Designing a minibinder against ACP S-malonyltransferase

How can a small protein cover a greasy surface while also satisfying the polar backbone that runs through it? That is the problem posed by this site on ACP S-malonyltransferase from Lactobacillaceae. Nonpolar side chains on its helices lie beside strands that offer hydrogen bonds, with charged residues scattered around them.

The target sequence: MLAQELPVPAGMLGLSLGEYAALTAAGSLTLADGVQLVADRARYMAAAGQAVPGKMAAVMTDRQDEVRRLVQTIDGVYVANNNTASQLVVGGREEAVDTLVAQLKQQGIKRAMTLKVVASHTPLMQPAAEQLANRLASVPFGPTTVPVISNTTVQPFVAGTVKGTLVRQLTNPTHFGAGLQALSSLGVDRFVEVGPGHTLSSFVKQTLPNAERYHVSDIASLNEVRGALVAKS

The starting binder: MTEYEERMLKLFEKLDKSKNPDDLTKEEWKEIFDLMYRNPIAFVMALNSGKPSPRKVLARLGVPAEDADFIAKAFKFLFVYRR

Co-folded model of the target and the binder:
Amino acid sequence: MLAQELPVPAGMLGLSLGEYAALTAAGSLTLADGVQLVADRARYMAAAGQAVPGKMAAVMTDRQDEVRRLVQTIDGVYVANNNTASQLVVGGREEAVDTLVAQLKQQGIKRAMTLKVVASHTPLMQPAAEQLANRLASVPFGPTTVPVISNTTVQPFVAGTVKGTLVRQLTNPTHFGAGLQALSSLGVDRFVEVGPGHTLSSFVKQTLPNAERYHVSDIASLNEVRGALVAKS
Amino acid sequence: MTEYEERMLKLFEKLDKSKNPDDLTKEEWKEIFDLMYRNPIAFVMALNSGKPSPRKVLARLGVPAEDADFIAKAFKFLFVYRR
Repeated sequence: MLAQELPVPAGMLGLSLGEYAALTAAGSLTLADGVQLVADRARYMAAAGQAVPGKMAAVMTDRQDEVRRLVQTIDGVYVANNNTASQLVVGGREEAVDTLVAQLKQQGIKRAMTLKVVASHTPLMQPAAEQLANRLASVPFGPTTVPVISNTTVQPFVAGTVKGTLVRQLTNPTHFGAGLQALSSLGVDRFVEVGPGHTLSSFVKQTLPNAERYHVSDIASLNEVRGALVAKS
Repeated sequence: MTEYEERMLKLFEKLDKSKNPDDLTKEEWKEIFDLMYRNPIAFVMALNSGKPSPRKVLARLGVPAEDADFIAKAFKFLFVYRR
């Protein structure tokens, strides 16, 4: 159960609101601030979505340059998440997302799943970004114990700019795949997903197929992963 | 199992069975928060255990009940390692 049983990692990476989880785990936020900020952030984003209803669509294709070019031709739809070389998420106004998906289908890009959710990581979140900036003004961020890679900048969070980076995250695309590649370029080759599901591990597999992947969700898996990380070659 | 792991399980078991926040002492609550702050993997694992105690911790921290499941599913990250 206790996290101190794993070796100190070379760094950490979360996705979207998972950056708050990573910053909390790295000691930059107290537990109370971390969980409260995630809750408040979700509330601000929901309010923004009520003001301007949005939609998102996960597009599975290797033809991503074509998707990006179409996005540029349609007002009100934007790239929201760059997850892997074969998956990106677009978001924006409902009509604009529907238009994009229909045009992609006409061009043979048929693997798109729409979600009626707020258009995260797009300009539609600007009101949420303003509320978040005000909310963060009084929150202390301490140093991180290890580097935490920002989805927005693809660089470690920097103490003097962490709040601004988190605000920009709401209205700008995430670059999770680029974050993984940057870590790989620094010699990272083993990834431990902490938390529910296997979404982050799936992105690691797709981007870095030769990397070792582990998942911790309970005491048994923690013990297995601890052994694997300490094992000799 | 370490002494910290045993103590953490004991506190969470007590919290799982509690009917009111006051069933735990102020010192026990402080101990829970100190352990979780020092052991972020343990906190994330507890959030996903299916037990009632993590939601009680979130409630104590001022998180509305309707947000608890969302927080539990969303609190995830990667640790990364190099050889």

All structures and outcomes here are computed rather than measured, so even plausible effects on binding remain predictions.

In the starting model, binder residues Phe77 to Tyr81 form a strand that pairs with the target's backbone, while the binder's helices and loops cover target residues such as Leu31, Val35 and Val194. Each trial alters the best design so far, called the parent, and is compared with it.

What does phenylalanine in place of Ile41, in the binder's third helix, do?

Result: The change is expected to reduce affinity, and the parent stays. Both side chains rest against target Leu6 and Val194, so the ring finds no new partner. Elsewhere, binder Val63 gains target Gln36, while binder Phe77 loses target Met12. The extra bulk may disturb the neighbouring packing.

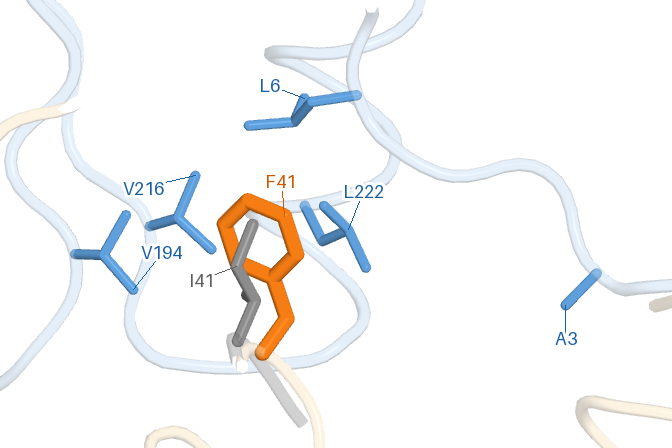
Phenylalanine in place of Ile41 near target Leu6 and Val194, with the old side chain gray, the new one orange and target residues blue. Only one of the repeated predictions is pictured each time, with dashes for its possible hydrogen bonds; the text goes by what most predictions agree on, which may be fewer bonds.

What about arginine in place of Lys73, in the fifth helix, together with phenylalanine in place of Tyr81, in the strand?

Result: This pair is expected to reduce affinity and is dropped. Position 73 only grazes target Pro196 with either side chain. Phe81 keeps the tyrosine's packing and backbone pairing and adds target Val8, but without a hydroxyl it loses the hydrogen bond to the backbone of target Pro7. That is a plausible cost, though neither change is tested alone.

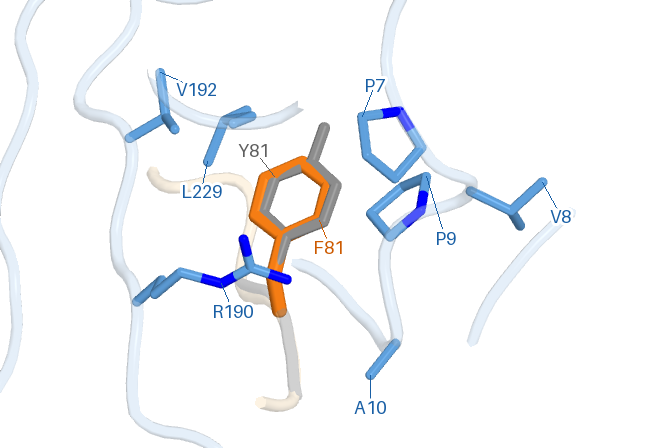
Phenylalanine in place of Tyr81, with target Pro7, Val8, Pro9 and Arg190.

How does the binder fare with leucine in place of Ala42, in the third helix?

Result: Leucine is expected to enhance affinity and is carried forward. Neither residue holds a steady contact with the target, so direct packing does not explain the gain. Nearby, binder Phe33 now meets target Leu31 and binder Tyr37 hydrogen-bonds to the backbone of target Gly27, although binder Phe75 loses target Val38. Leucine may act indirectly by settling the second helix.

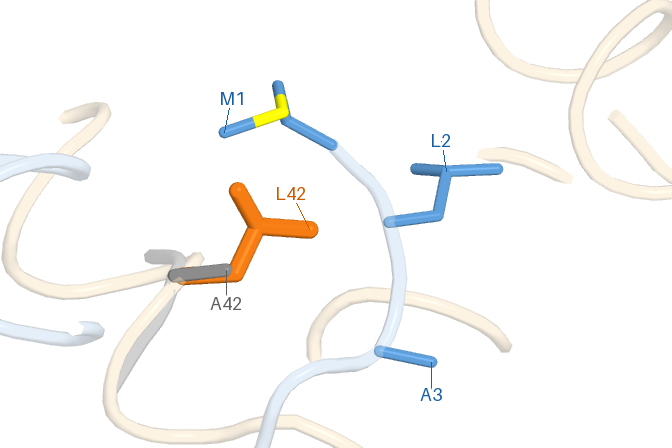
Leucine in place of Ala42, with target Met1, Leu2 and Ala3.

What follows from lysine in place of Tyr37, in the second helix, and tryptophan in place of Phe43, in the third?

Result: Together they are expected to reduce affinity greatly, and neither is kept. Tyr37 touches target Gly27 and Leu31 and bonds to the Gly27 backbone, whereas lysine finds no lasting partner. Trp43 retains target Leu31 but trades Val35 for Ala21, Thr24 and Ala25. The missing tyrosine, the larger ring or both could be responsible.

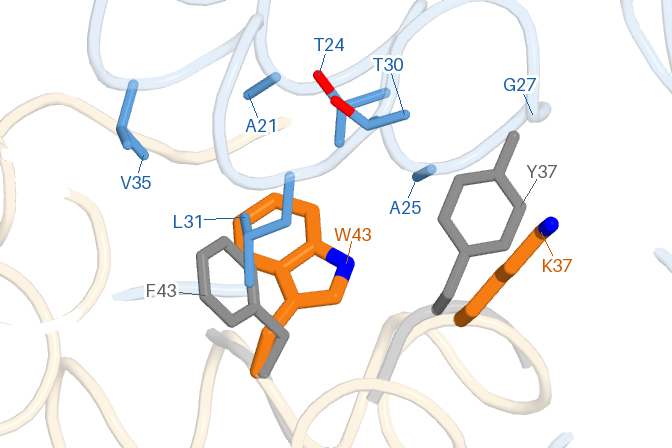
Tryptophan in place of Phe43 and lysine in place of Tyr37, with target Thr24, Gly27, Leu31 and Val35.

And isoleucine in place of Phe43, on its own?

Result: This is expected to reduce affinity sharply, so Phe43 remains. Its ring lies against target Leu31 and Val35, while isoleucine merely brushes Thr24 and Leu31. Both are hydrophobic, which suggests that this patch needs the reach and shape of the phenyl ring as well.

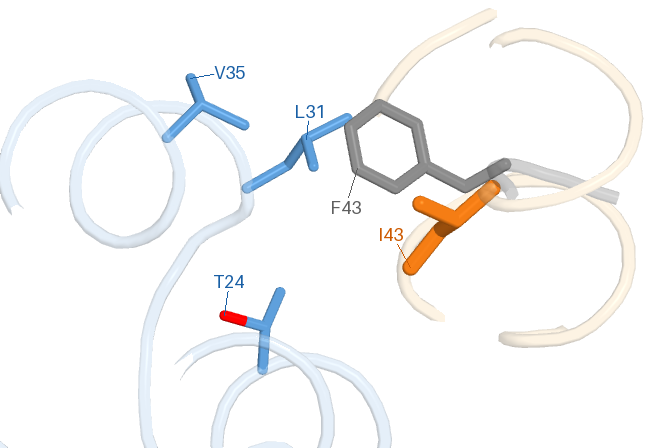
Isoleucine in place of Phe43, with target Thr24, Leu31 and Val35.

What happens with isoleucine in place of Leu61, in the loop after the fourth helix?

Result: The swap is expected to reduce affinity by a wide margin, and leucine stays. Isoleucine preserves contact with target Ala32 and Val35 and the backbone hydrogen bond to Gln36, but loses Leu31. Binder Phe33 also leaves target Leu31, and binder Tyr37 releases target Gly27. Moving the branch closer to the backbone appears to spoil the fit even at the same volume.

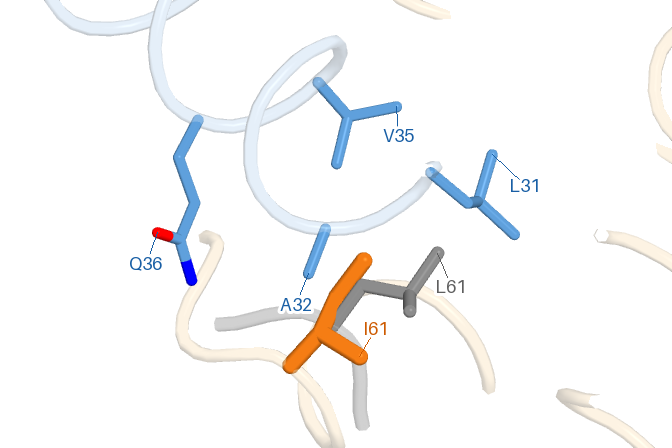
Isoleucine in place of Leu61, with target Leu31, Ala32, Val35 and Gln36.

How does the fifth helix take tryptophan in place of Asp67 along with phenylalanine in place of Ala72?

Result: The combination is expected to reduce affinity greatly and is set aside. Asp67 touches target Ala39 and forms a salt bridge with Arg43. Tryptophan leans on Ala42 and Arg43 but cannot balance the positive charge. Position 72 only skims target Pro196 either way, and binder Phe33 and Tyr37 again lose Leu31 and Gly27 on the target. The broken salt bridge is a likely contributor, though the ring at 72 may also matter.

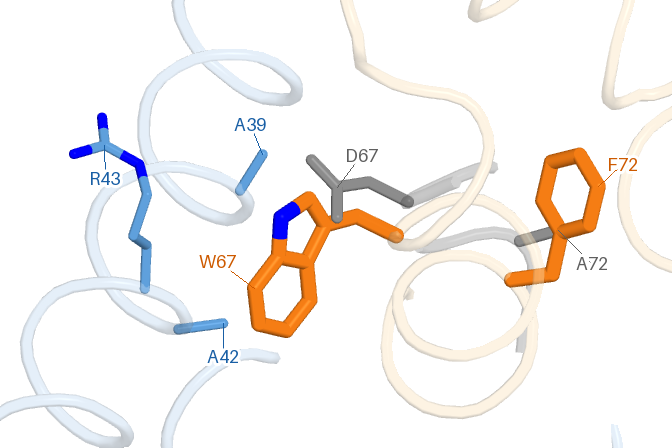
Tryptophan in place of Asp67 and phenylalanine in place of Ala72, with target Ala39, Ala42 and Arg43.

What is the effect of leucine in place of Phe75, in the loop before the strand?

Result: Leucine here is expected to reduce affinity steeply, and the parent stands. Phe75 nestles among target Ala21, Thr24, Gly34 and Val35, whereas leucine makes only glancing contacts. Its binder neighbour Lys76 also loses the salt bridge to target Glu193. Small residues such as alanine and glycine leave hollows, and leucine is probably too small to fill this one.

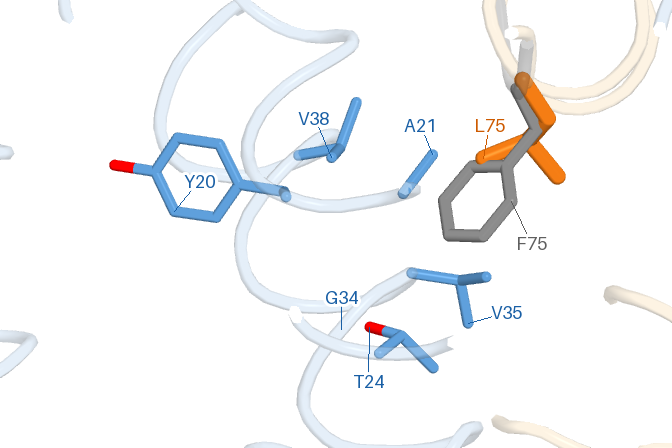
Leucine in place of Phe75, with target Ala21, Thr24, Gly34 and Val35.

What comes of asparagine in place of Arg83, at the binder's C-terminus?

Result: Predicted affinity is about the same, and arginine is retained. The salt bridge to target Asp189 gives way to simple contact, and binder Arg82 picks up target Val188. A charge pair at a chain end may be worth little, since such ends tend to be mobile and surrounded by water.

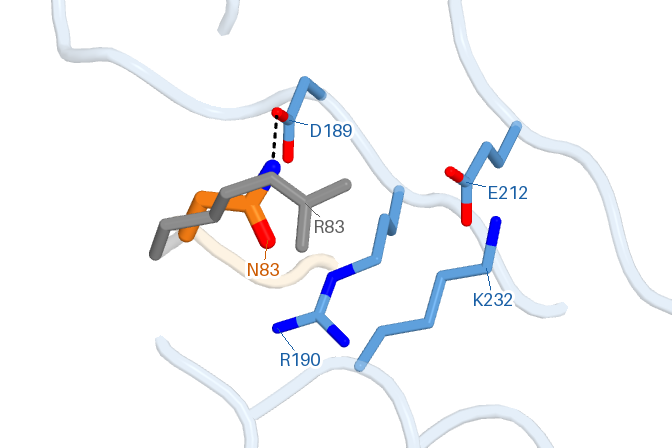
Asparagine in place of Arg83, with target Asp189, Arg190, Glu212 and Lys232.

What about isoleucine in place of Phe33, in the second helix, combined with tryptophan in place of Phe75?

Result: These changes are expected to enhance affinity, and both enter the parent. Ile33 has only a faint touch on target Leu31, where phenylalanine sits closely. Trp75 keeps target Ala21, Thr24, Gly34 and Val35, and binder Tyr37 adds a hydrogen bond to the backbone of target Leu29. The broader ring may fill the hollow better, which would fit the leucine result, but the gain cannot be assigned to either change alone.

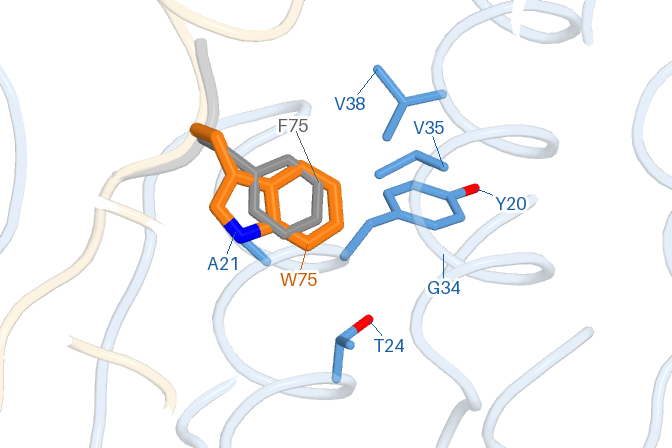
Tryptophan in place of Phe75, with target Ala21, Thr24, Gly34 and Val35.

How does the design respond to methionine in place of both Leu61, in its loop, and Leu78, in the strand?

Result: The methionines are expected to reduce affinity, so both leucines stay. Met61 keeps the same partners as leucine. Met78 keeps its own and adds packing against target Leu13, Phe191, Val192 and Val204. However, binder Tyr37 loses its hydrogen bonds to the target backbone, and binder Phe77 loses target Met12. These losses, or the cost of ordering flexible side chains, may outweigh the wider contact.

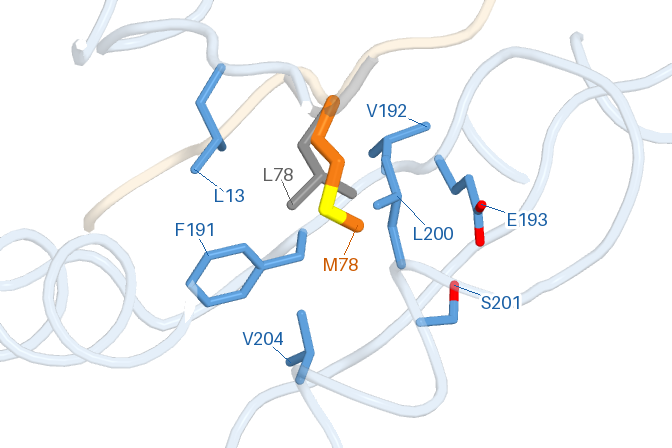
Methionine in place of Leu78, with target Leu13, Phe191, Glu193, Leu200 and Val204.

What does leucine in place of Tyr37 do?

Result: It is expected to reduce affinity, and tyrosine is kept. Tyr37 lies along target Leu29, Thr30 and Leu31 and hydrogen-bonds to the backbone of Gly27 and Leu29. Leucine reaches only Thr30. This target loop seems to favor a ring tipped with a hydroxyl, which neither leucine nor the earlier lysine supplies.

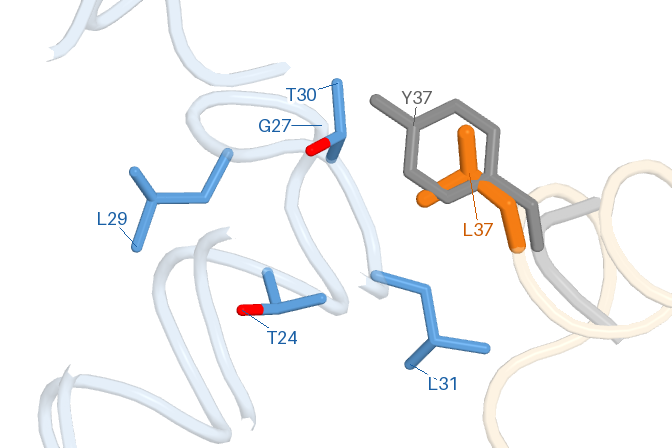
Leucine in place of Tyr37, with target Gly27, Leu29, Thr30 and Leu31.

What happens with phenylalanine in place of Asn39, in the loop between the second and third helices?

Result: This change is expected to enhance affinity and joins the parent. Asparagine hardly reaches target Leu2 and Ala3, while the ring rests against Glu5, perhaps on its nonpolar carbons. Binder Met1, Met36 and Val44 gain target Ile219, Leu31 and Gly195 respectively, while binder Leu58 and Ile71 lose Val35 and Ala39. The benefit may therefore come partly from a wider adjustment of the interface.

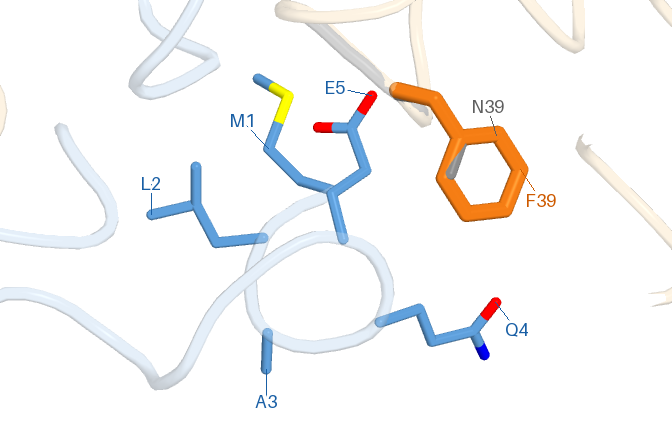
Phenylalanine in place of Asn39, with target Leu2, Ala3 and Glu5.

And valine in place of Ile41?

Result: Affinity is expected to be essentially unchanged, and isoleucine stays. Valine gives up target Leu6 but keeps Glu5, Val194 and Leu222, along with the backbone hydrogen bond to Glu5. Set beside the earlier phenylalanine, this suggests that the position tolerates trimming better than enlargement.

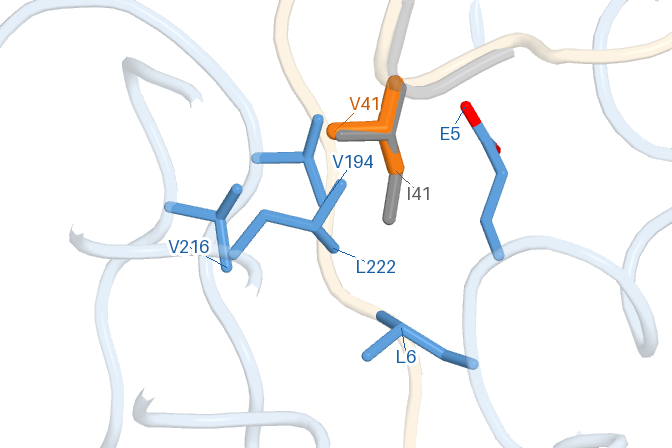
Valine in place of Ile41, with target Glu5, Leu6, Val194 and Leu222.

How does the strand take tyrosine in place of Phe77?

Result: No appreciable shift in affinity is predicted, so phenylalanine remains. Either ring sits among target Met12, Ala21, Ala22, Ala25 and Val194, and backbone pairing with Val194 persists. The hydroxyl seems to be accommodated without gaining a hydrogen bond to the target.

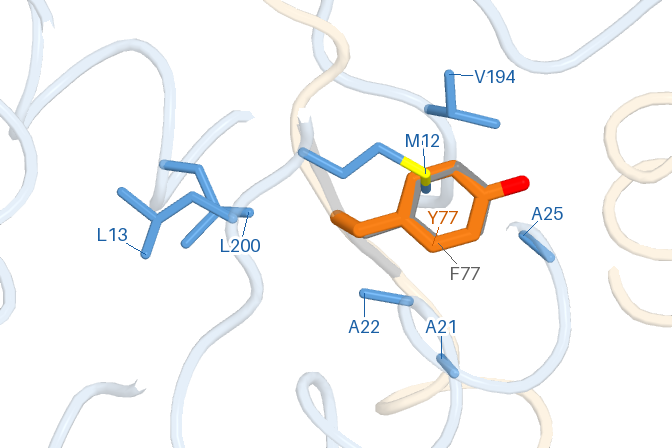
Tyrosine in place of Phe77, with target Met12, Ala21, Ala22, Ala25 and Val194.

The best design overall carries isoleucine in place of Phe33, phenylalanine in place of Asn39, leucine in place of Ala42 and tryptophan in place of Phe75. Together these are expected to enhance affinity greatly over the start, and the interface is modelled with confidence.

Its sequence: MTEYEERMLKLFEKLDKSKNPDDLTKEEWKEIIDLMYRFPILFVMALNSGKPSPRKVLARLGVPAEDADFIAKAWKFLFVYRR

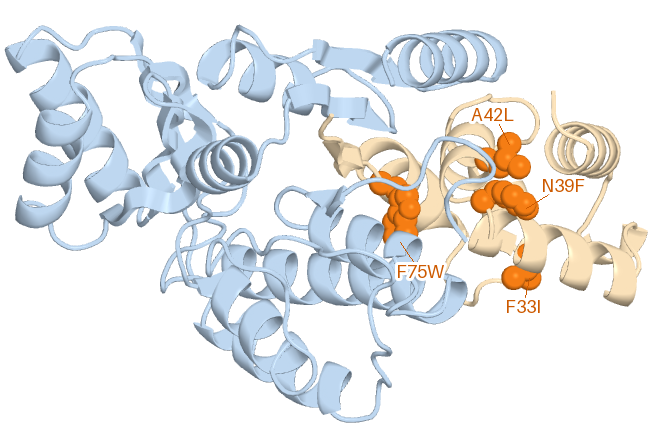
The whole final complex, with the target pale blue, the binder pale orange and side chains that differ from the start as orange spheres.

What, then, does this target want from a binder? The predictions favor closely fitted hydrophobic side chains against the target helices bearing Ala21, Leu31 and Val35. On the binder, that means phenylalanine at 43, leucine at 61 and a large aromatic at 75, where tryptophan does best in company with Ile33. They also favor tyrosine at 37 to bond with the target's loop backbone, phenylalanine at 39, leucine at 42 and a compact branched residue at 41.

Along the binder's strand, the favored models keep backbone pairing from 77 to 81, with phenylalanine or tyrosine at 77. Leu78, the Tyr81 hydroxyl and the salt bridge from Asp67 to target Arg43 look worth preserving, though the evidence comes from paired changes, while the charge at 83 appears dispensable. The predictions argue against shrinking the rings at 37, 43 or 75, putting a bulky ring at 41, or moving the branch at 61.